Designing a minibinder for a Nitrosomonas sensor histidine kinase

Target, a sensor histidine kinase from Nitrosomonas (possibly a single domain): MENFICKVIPDQLEILIENIITNAITYSHENTSVEISSRVDRNNLHANITITDHGIGIEDKDLPNIFNEYFYSPRAALHNKATSGIGLSIVKIAAENNQLRIKVVSEPGAGTTFTIIFSAIELPLATGISTSINSINTYLS

Starting binder, 71 residues: MSKDYPVTLTAEELFELIKKTVKRMKKFYELVKNNPELRKKVKDPAYKIPTEIVFEELPSDGEKKIIIKIK

This is the structural model for those sequences.
């Protein structure tokens, strides 16, 4: 069992994840998959959540702008998808509020990978280890 | 009541929160896929509403995965 612990606002993380996955599903080609993976690095300093699709990809000219509120494309906007364009600007806000880093790698025609990077927090050495983690969560709640 | 405050999560709890989110999304897409009127409102040929979402969780080997299949 890994010793990684991070601090996040759960509702904001759910919104962040949901909007990235919705984009991945929306722009996927038929008979492909969206893969979500979670890995903690060996030194327990970071956890990476990757969300990979095999869809249309993002053109190089658009990559710097995908989190800007002005990137909302009418061509990509179906009624349900209008919120996804706005959702990407919300993804940036949620990441900033939670001190998360987001990396995007994309190839037009081949797909896109979003990597969400969580940093470990430092906890005081105060009480029993495994049971105290649950107690700490209660106090912080 | 609205509480919007930070909590601490282990790596396992973080992944469980992601699984919860994906499960909620699965229920939503199941409702949409059986509604012909929503499917007819697709205006962008690149836009896809998945017809099947399958959740597969692989055992931990330092990496945990969820697979969403688009059919």
């Amino acid at each position: 069992m890994e010793n990684f612990i991070c601090k996040v606002i759960p509702d904001q993380l759910e919104i962040l994840i949901e909007n990235i996955i919705t984009n991945a599903i929306t722009y996927s080609h038929e008979n492909t998959s969206v893969e979500i993976s979670s890995r903690v690095d060996r030194n327990n300093l970071h956890a990476n959540i990757t969300i990979t699709d095999h869809g249309i990809g993002i053109e190089d000219k658009d990559l710097p702008n995908i989190f800007n509120e002005y990137f909302y494309s009418p061509r990509a906007a179906l009624h349900n998808k209008a919120t996804s364009g706005i959702g990407l600007s919300i993804v940036k806000i949620a990441a900033e509020n939670n001190q998360l880093r987001i990396k995007v790698v994309s190839e037009p025609g081949a797909g896109t990978t979003f990597t969400i990077i969580f940093s470990a927090i430092e906890l005081p050495l105060a009480t029993g280890i495994s049971t105290s983690i649950n107690s700490i969560n209660t106090y912080l709640s | 009541m609205s509480k919007d405050y930070p909590v601490t999560l282990t790596a396992e709890e973080l992944f469980e929160l992601i699984k919860k989110t994906v499960k909620r999304m699965k229920k939503f897409y199941e409702l949409v896929k059986n509604n012909p009127e929503l499917r007819k409102k697709v205006k962008d040929p690149a836009y896809k509403i998945p017809t099947e979402i399958v959740f597969e969780e692989l055992p931990s080997d330092g990496e945990k995965k969820i697979i969403i299949k688009i059919k």

The starting binder pairs strands with two target edges, one around C6 and V8, the other from T32 to S38. Between them, its first helix lies against hydrophobic target residues such as I17, I49 and F118, beside the acidic E14 and E18. A binder loop approaches target I25 and T26.

All structures and effects on binding here are computed, not measured. Each variant is built on the current lead, the best design so far. Residues belong to the binder unless identified as the target's.

1. Problem: K3→Q and A46→R change loop residues that graze target D11 and target T26 and Y27, respectively. Is predicted binding up, down or flat? Solution: Flat. Q3 has no lasting contact and R46 remains marginal, so neither seems to add anything. The starting design stays the lead.

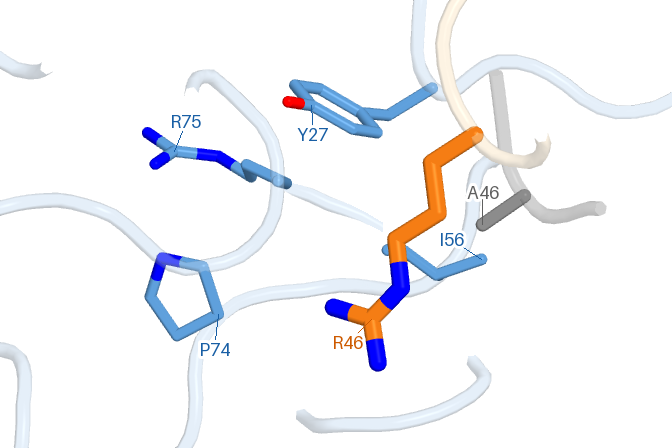
A46→R near target Y27, I56, P74 and R75, with the old side chain gray, the new one orange and target residues blue. Here and below, any dashes link polar atoms that lie close in one sampled model; the text goes by what most predictions agree on, which may be fewer bonds.

2. Problem: V42→I changes a loop residue with no steady contact. E63→D shortens one that hydrogen-bonds to target S37 and forms a salt bridge with target R39. True or false: predicted binding changes very little. Solution: True. D63 keeps the bridge but loses the hydrogen bond, which appears dispensable. Neither change is kept.

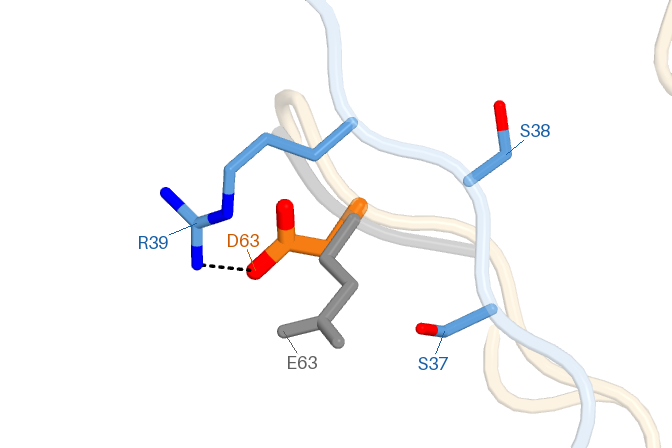
E63→D beside target S37, S38 and R39.

3. Problem: V42→A and D44→E alter loop residues that do not reliably reach the target. True or false: this variant is expected to outperform the current lead. Solution: False, they tie, and the lead stands. The new residues also lack steady contacts, which probably explains the tie.

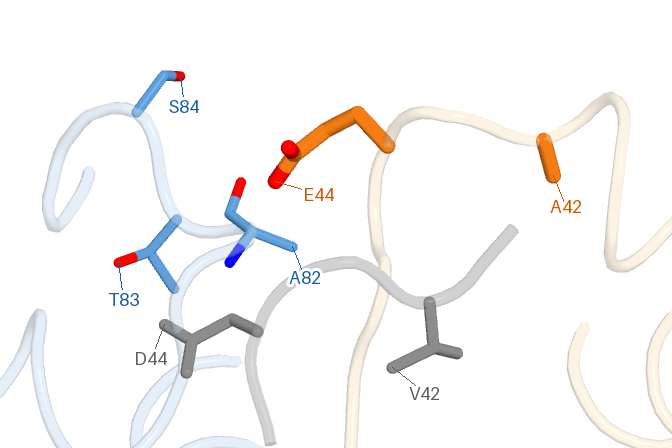
D44→E and V42→A near target A82, T83 and S84, with the old binder overlaid on the new pose.

4. Problem: L17→G removes a helix side chain resting on target P10, L13 and E14, while E63→K reverses the charge facing target R39. Is this bad news for predicted binding? Solution: Neither good nor bad, and the lead stays. G17 loses the packing, K63 sits near a like charge, and K20 loses its salt bridge to target E14. The contacts do not explain this tolerance.

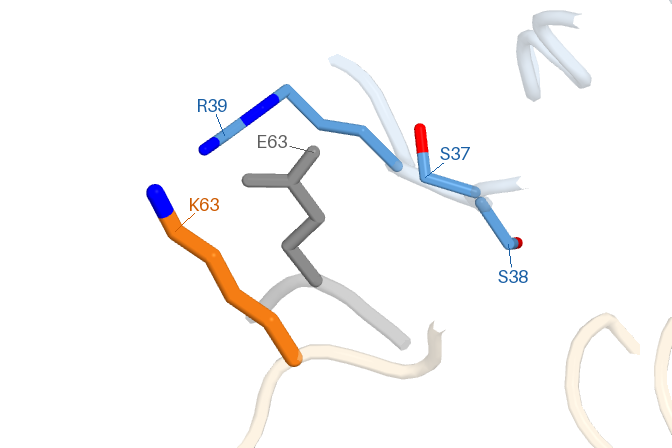
E63→K beside target S37, S38 and R39.

5. Problem: Loop residue P6 touches target K7 and I9, and helix residue T21 touches target E18. Could P6→E with T21→I boost affinity? Solution: No, it is predicted to stay level, and neither is adopted. E6 keeps the same partners. I21 also reaches target E14 and I17, but L17 and K20 let go of target E14, perhaps cancelling any gain.

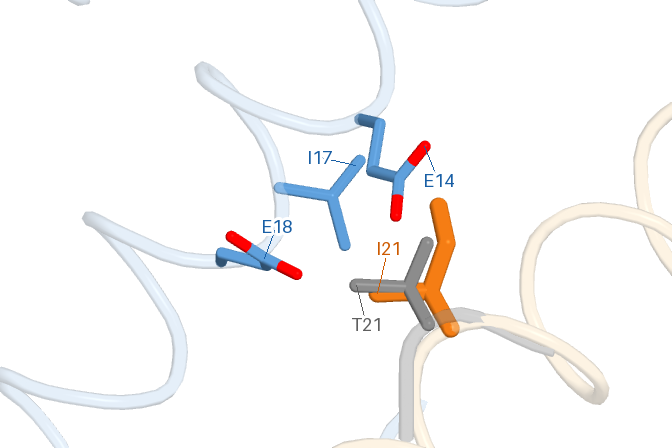
T21→I with target E14, I17 and E18.

6. Problem: L9→Y changes a strand residue that bonds to the backbone of target C6 and touches target V8. D44→H changes an unengaged loop residue. Up, down or flat? Solution: Flat in the prediction, so the lead holds. Y9 adds target P10 and H44 meets target T22, while some contacts elsewhere disappear. The preserved backbone bond may explain why tyrosine is tolerated.

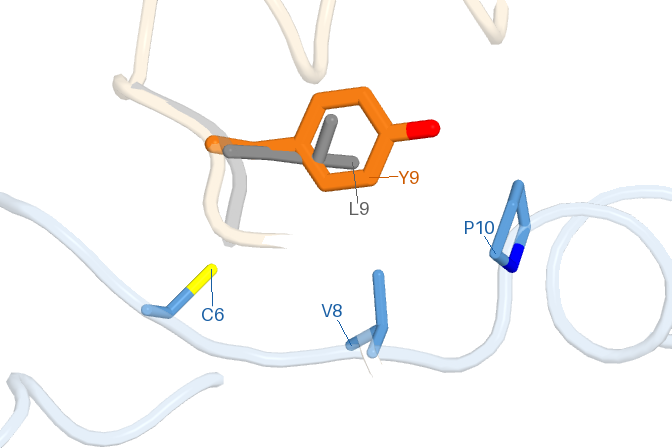
L9→Y with target C6, V8 and P10.

7. Problem: K48→N replaces a loop residue lying against target S28, and D61→P one with no steady contact. True or false: predicted binding barely changes. Solution: False; it improves, and both changes enter the lead. Neither new residue holds the target, but A46 now rests on target T22 and I25, and Y47 hydrogen-bonds to target E18. The benefit may come indirectly through loop shape, and either change could be responsible.

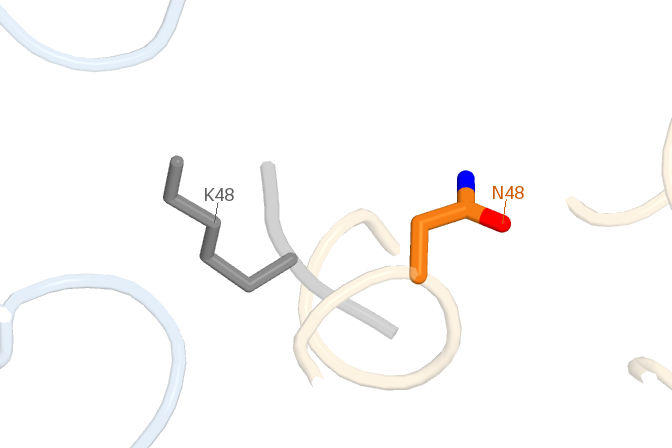
K48→N, with the old binder overlaid on the new pose and no target residue near enough to draw.

8. Problem: In the current lead, T21 touches target E14, I17 and E18, while terminal K71 skims target E30 and N31. True or false: T21→N with K71→Q would outperform it. Solution: False, it is predicted to underperform and is dropped. Q71 stays peripheral. N21 bonds to the backbone of target E14 but leaves target I17, suggesting that a polar amide suits this spot less than threonine with its methyl group.

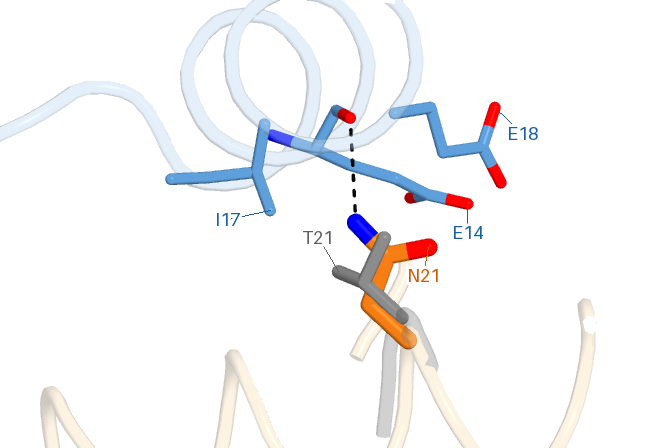
T21→N with target E14, I17 and E18.

9. Problem: D44 now touches target T22, and strand residue I66 meets target I36 through backbone and side chain. Is D44→V with I66→F bad news? Solution: Yes, predicted binding weakens, so both are discarded. F66 keeps its contacts, but V44 and A46 disengage and Y47 loses its bond to target E18. The disturbed loop or the bulkier ring could be the cause.

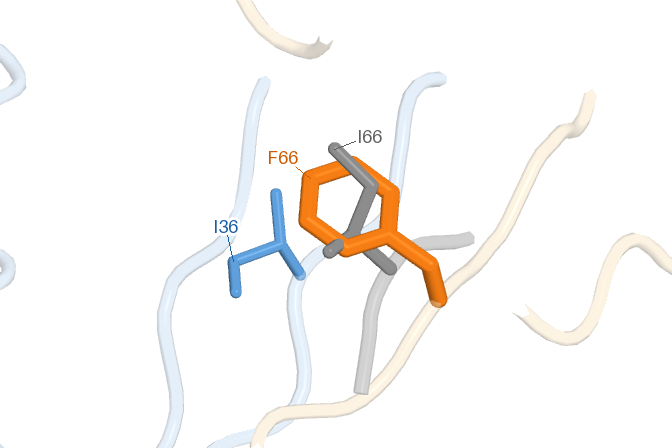
I66→F against target I36.

10. Problem: On the helix, L14 contacts target I49 and F118, and F15 contacts target S38. Could L14→F with F15→E boost affinity? Solution: No, modelled binding falls, and the lead stays. F14 additionally reaches target V40 and A47, but E15 only brushes the surface and I18 leaves target I17. Crowding at 14, or a charge replacing the ring at 15, may upset this largely hydrophobic patch.

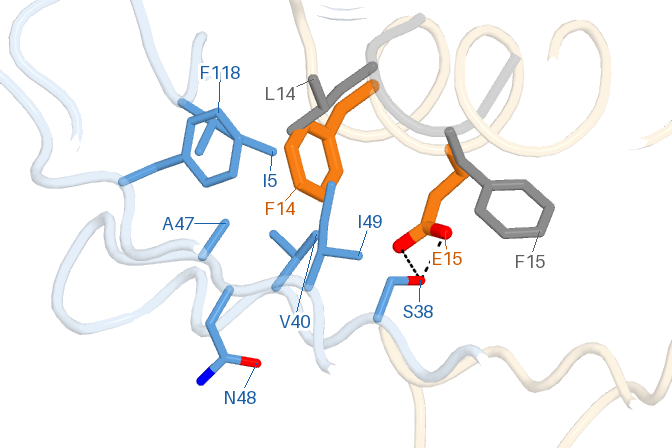
L14→F and F15→E among target S38, V40, A47, I49 and F118.

11. Problem: K3→H changes a residue skimming target I9 and D11, and L17→Y enlarges one resting on target P10, L13 and E14. Up, down or flat? Solution: Predicted binding goes down, and neither is kept. Y17 has the same partners, but A11 stops packing against target F4 and A46 leaves target T22 and I25. The ring may nudge the helix, though the local contacts offer no clear explanation.

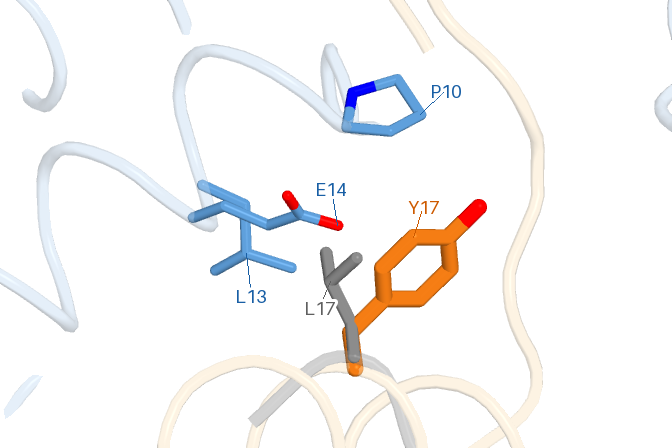
L17→Y with target P10, L13 and E14.

12. Problem: T21→F enlarges the residue facing target E14, I17 and E18. Y47→K replaces a loop residue that bonds to target E18 and touches target T22. True or false: predicted binding changes very little. Solution: False; it deteriorates, and the lead stands. K47 loses both contacts, while F21 reaches target L13 and L17 loses its packing. Helix crowding and the missing tyrosine are both plausible causes.

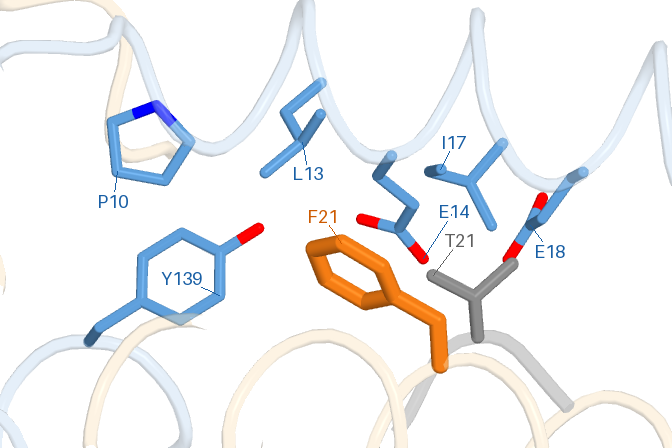
T21→F among target P10, L13, E14, I17 and E18.

13. Problem: Strand residue T10 grazes target F4 and I5. On another strand, I68 rests on target I25 and pairs with target V34. True or false: T10→V with I68→A would beat the current lead. Solution: False, it is predicted to bind far worse and is rejected. V10 remains marginal. A68 keeps the backbone bond but no longer reaches target I25, and helix contacts also lapse. The lost hydrophobic bulk is the likelier cause, although it is not tested alone.

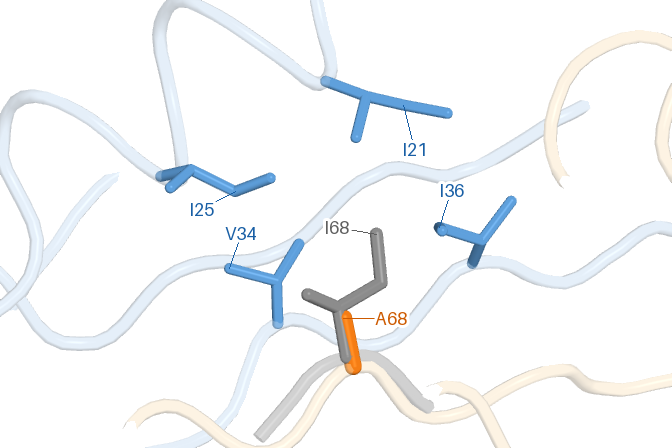
I68→A with target I21, I25, V34 and I36.

14. Problem: Further along that strand, K69 brushes target T32 and S33, while I70 nestles against target I25, S28 and T32. Is K69→Q with I70→S bad news? Solution: Yes, computed binding declines, and the lead is unchanged. Q69 behaves like the lysine. S70 retains backbone bonds to target N31 and T32 but loses the packing, again suggesting that strand pairing needs hydrophobic support.

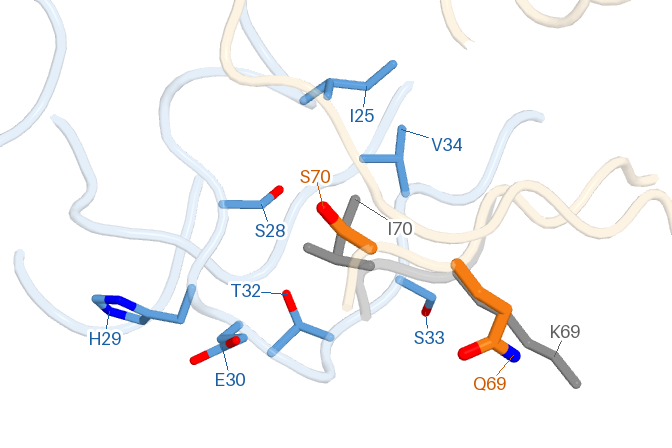
I70→S and K69→Q near target I25, S28, T32 and S33.

15. Problem: Helix residue I18 touches target I17 and I49, and the binder's own I49, in a loop, touches target I25 and T26. Could I18→M with I49→F boost affinity? Solution: No, it is expected to drop, so neither is retained. M18 trades target I17 for target I36, F49 makes only glancing contact, and I66 and I68 lose their original packing. The branched isoleucines may simply fit better.

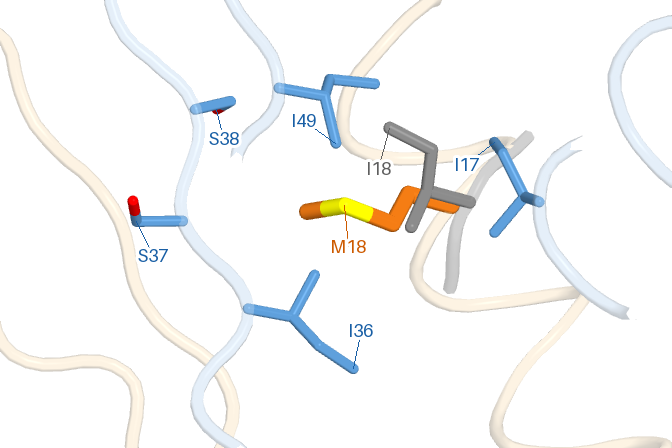
I18→M among target I17, I36, S38 and I49.

16. Problem: L17→I changes the residue on target P10, L13 and E14, and T21→V the one on target E14, I17 and E18. Up, down or flat? Solution: Flat, as modelled, and the lead stays. The binder's I17 keeps only target L13, while V21 keeps every partner, probably because valine resembles threonine in shape.

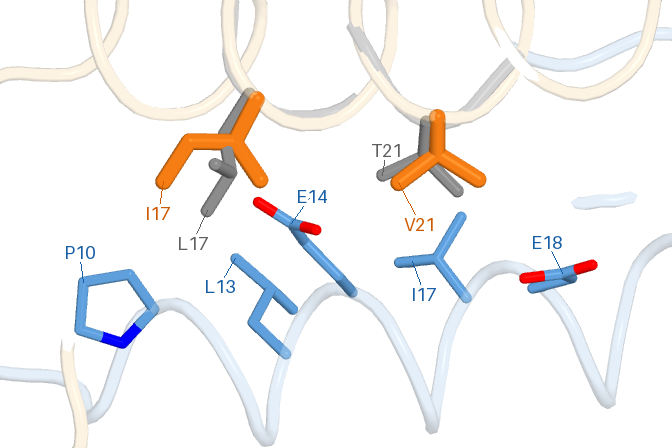
T21→V and L17→I with target P10, L13, E14, I17 and E18.

17. Problem: T8→I changes a strand residue touching target I5, and I66→K changes the strand partner of target I36. True or false: predicted binding hardly moves. Solution: False; it worsens, and the variant is set aside. The pose shifts. I8 gains contacts including target I121, I136 and L140, but K66 loses both packing and backbone pairing. A charge at this hydrophobic position probably outweighs any gain.

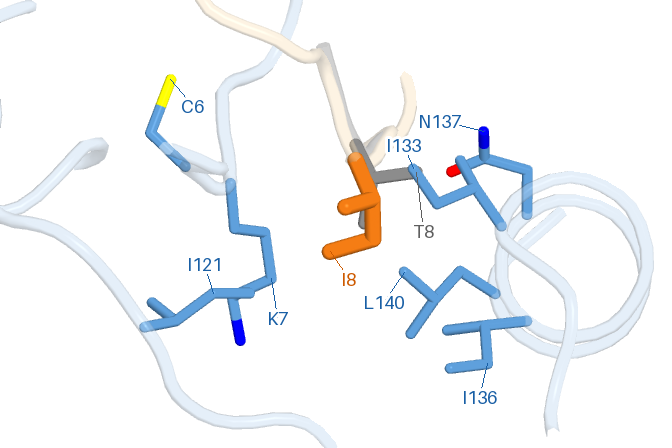
T8→I among target K7, I121, I133, I136, N137 and L140.

18. Problem: T8→Y enlarges the residue on target I5, and T51→L changes a strand residue grazing target I25. True or false: this variant would outperform the current lead. Solution: False, a tie is predicted, and the lead stands. Y8 adds target K7, I121 and I136, plus a backbone hydrogen bond to target N137, and L51 settles on target I25. Why the added contacts bring no gain is unclear.

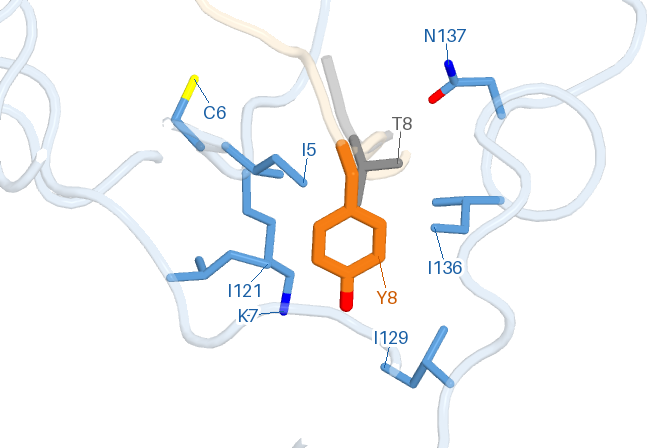
T8→Y among target I5, K7, I121, I136 and N137.

19. Problem: T8 touches target I5, and strand residue K64 meets target S38 only through its backbone. Is T8→Y with K64→Y bad news? Solution: No, it is good news for predicted binding, and both are kept. Y8 spreads over target I5, K7, I121, I136 and L140. Y64 adds packing and hydrogen bonding at target S38, and F15 gains target R39 and V40. Since T8→Y only ties when paired with T51→L, the gain probably involves Y64, alone or together with Y8.

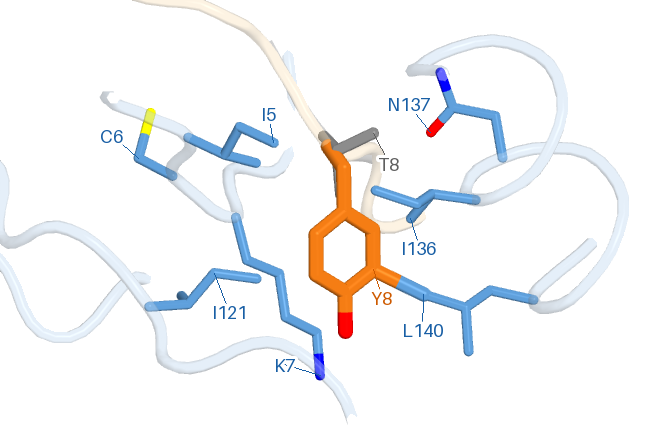
T8→Y among target I5, K7, I121, I136, N137 and L140.

Variant 19 is the best overall, carrying T8→Y, K48→N, D61→P and K64→Y. It is predicted to bind far better than the start, with a confidently modelled interface.

Final binder: MSKDYPVYLTAEELFELIKKTVKRMKKFYELVKNNPELRKKVKDPAYNIPTEIVFEELPSPGEYKIIIKIK

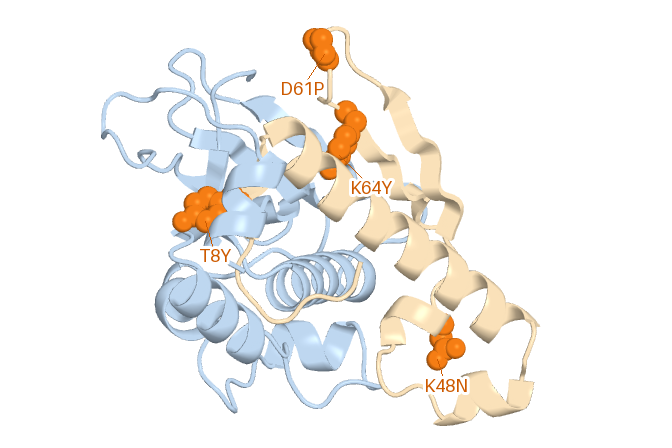
The final complex, with the target pale blue, the binder pale orange and side chains that differ from the start as orange spheres.

What does this target want from a binder? The changes come in pairs, so lessons about single positions are inferences. The predictions favor backbone pairing at both target edges, through V7, L9 and A11 on one side and Y64, I66, I68 and I70 on the other. They favor keeping isoleucine at 66, 70 and especially 68, against target I36 and I25, and they favor the tyrosine pair at 8 and 64.

On the helix, the favored pattern is hydrophobic L14, F15 and I18, a compact branched residue (T, V or I) at 21, and R24 facing target E14 and E18, though R24 is never varied. In the loops, it is N48 with P61, keeping Y47 and I49 against the target helix. Position 63 tolerates either charge, and position 17 can lose its side chain.

The predictions argue against small residues at 68 and 70, charges at 15, 47 and 66, and aromatic rings at 14, 17 and 21. Added contacts do not guarantee better predicted binding, particularly when existing packing is lost.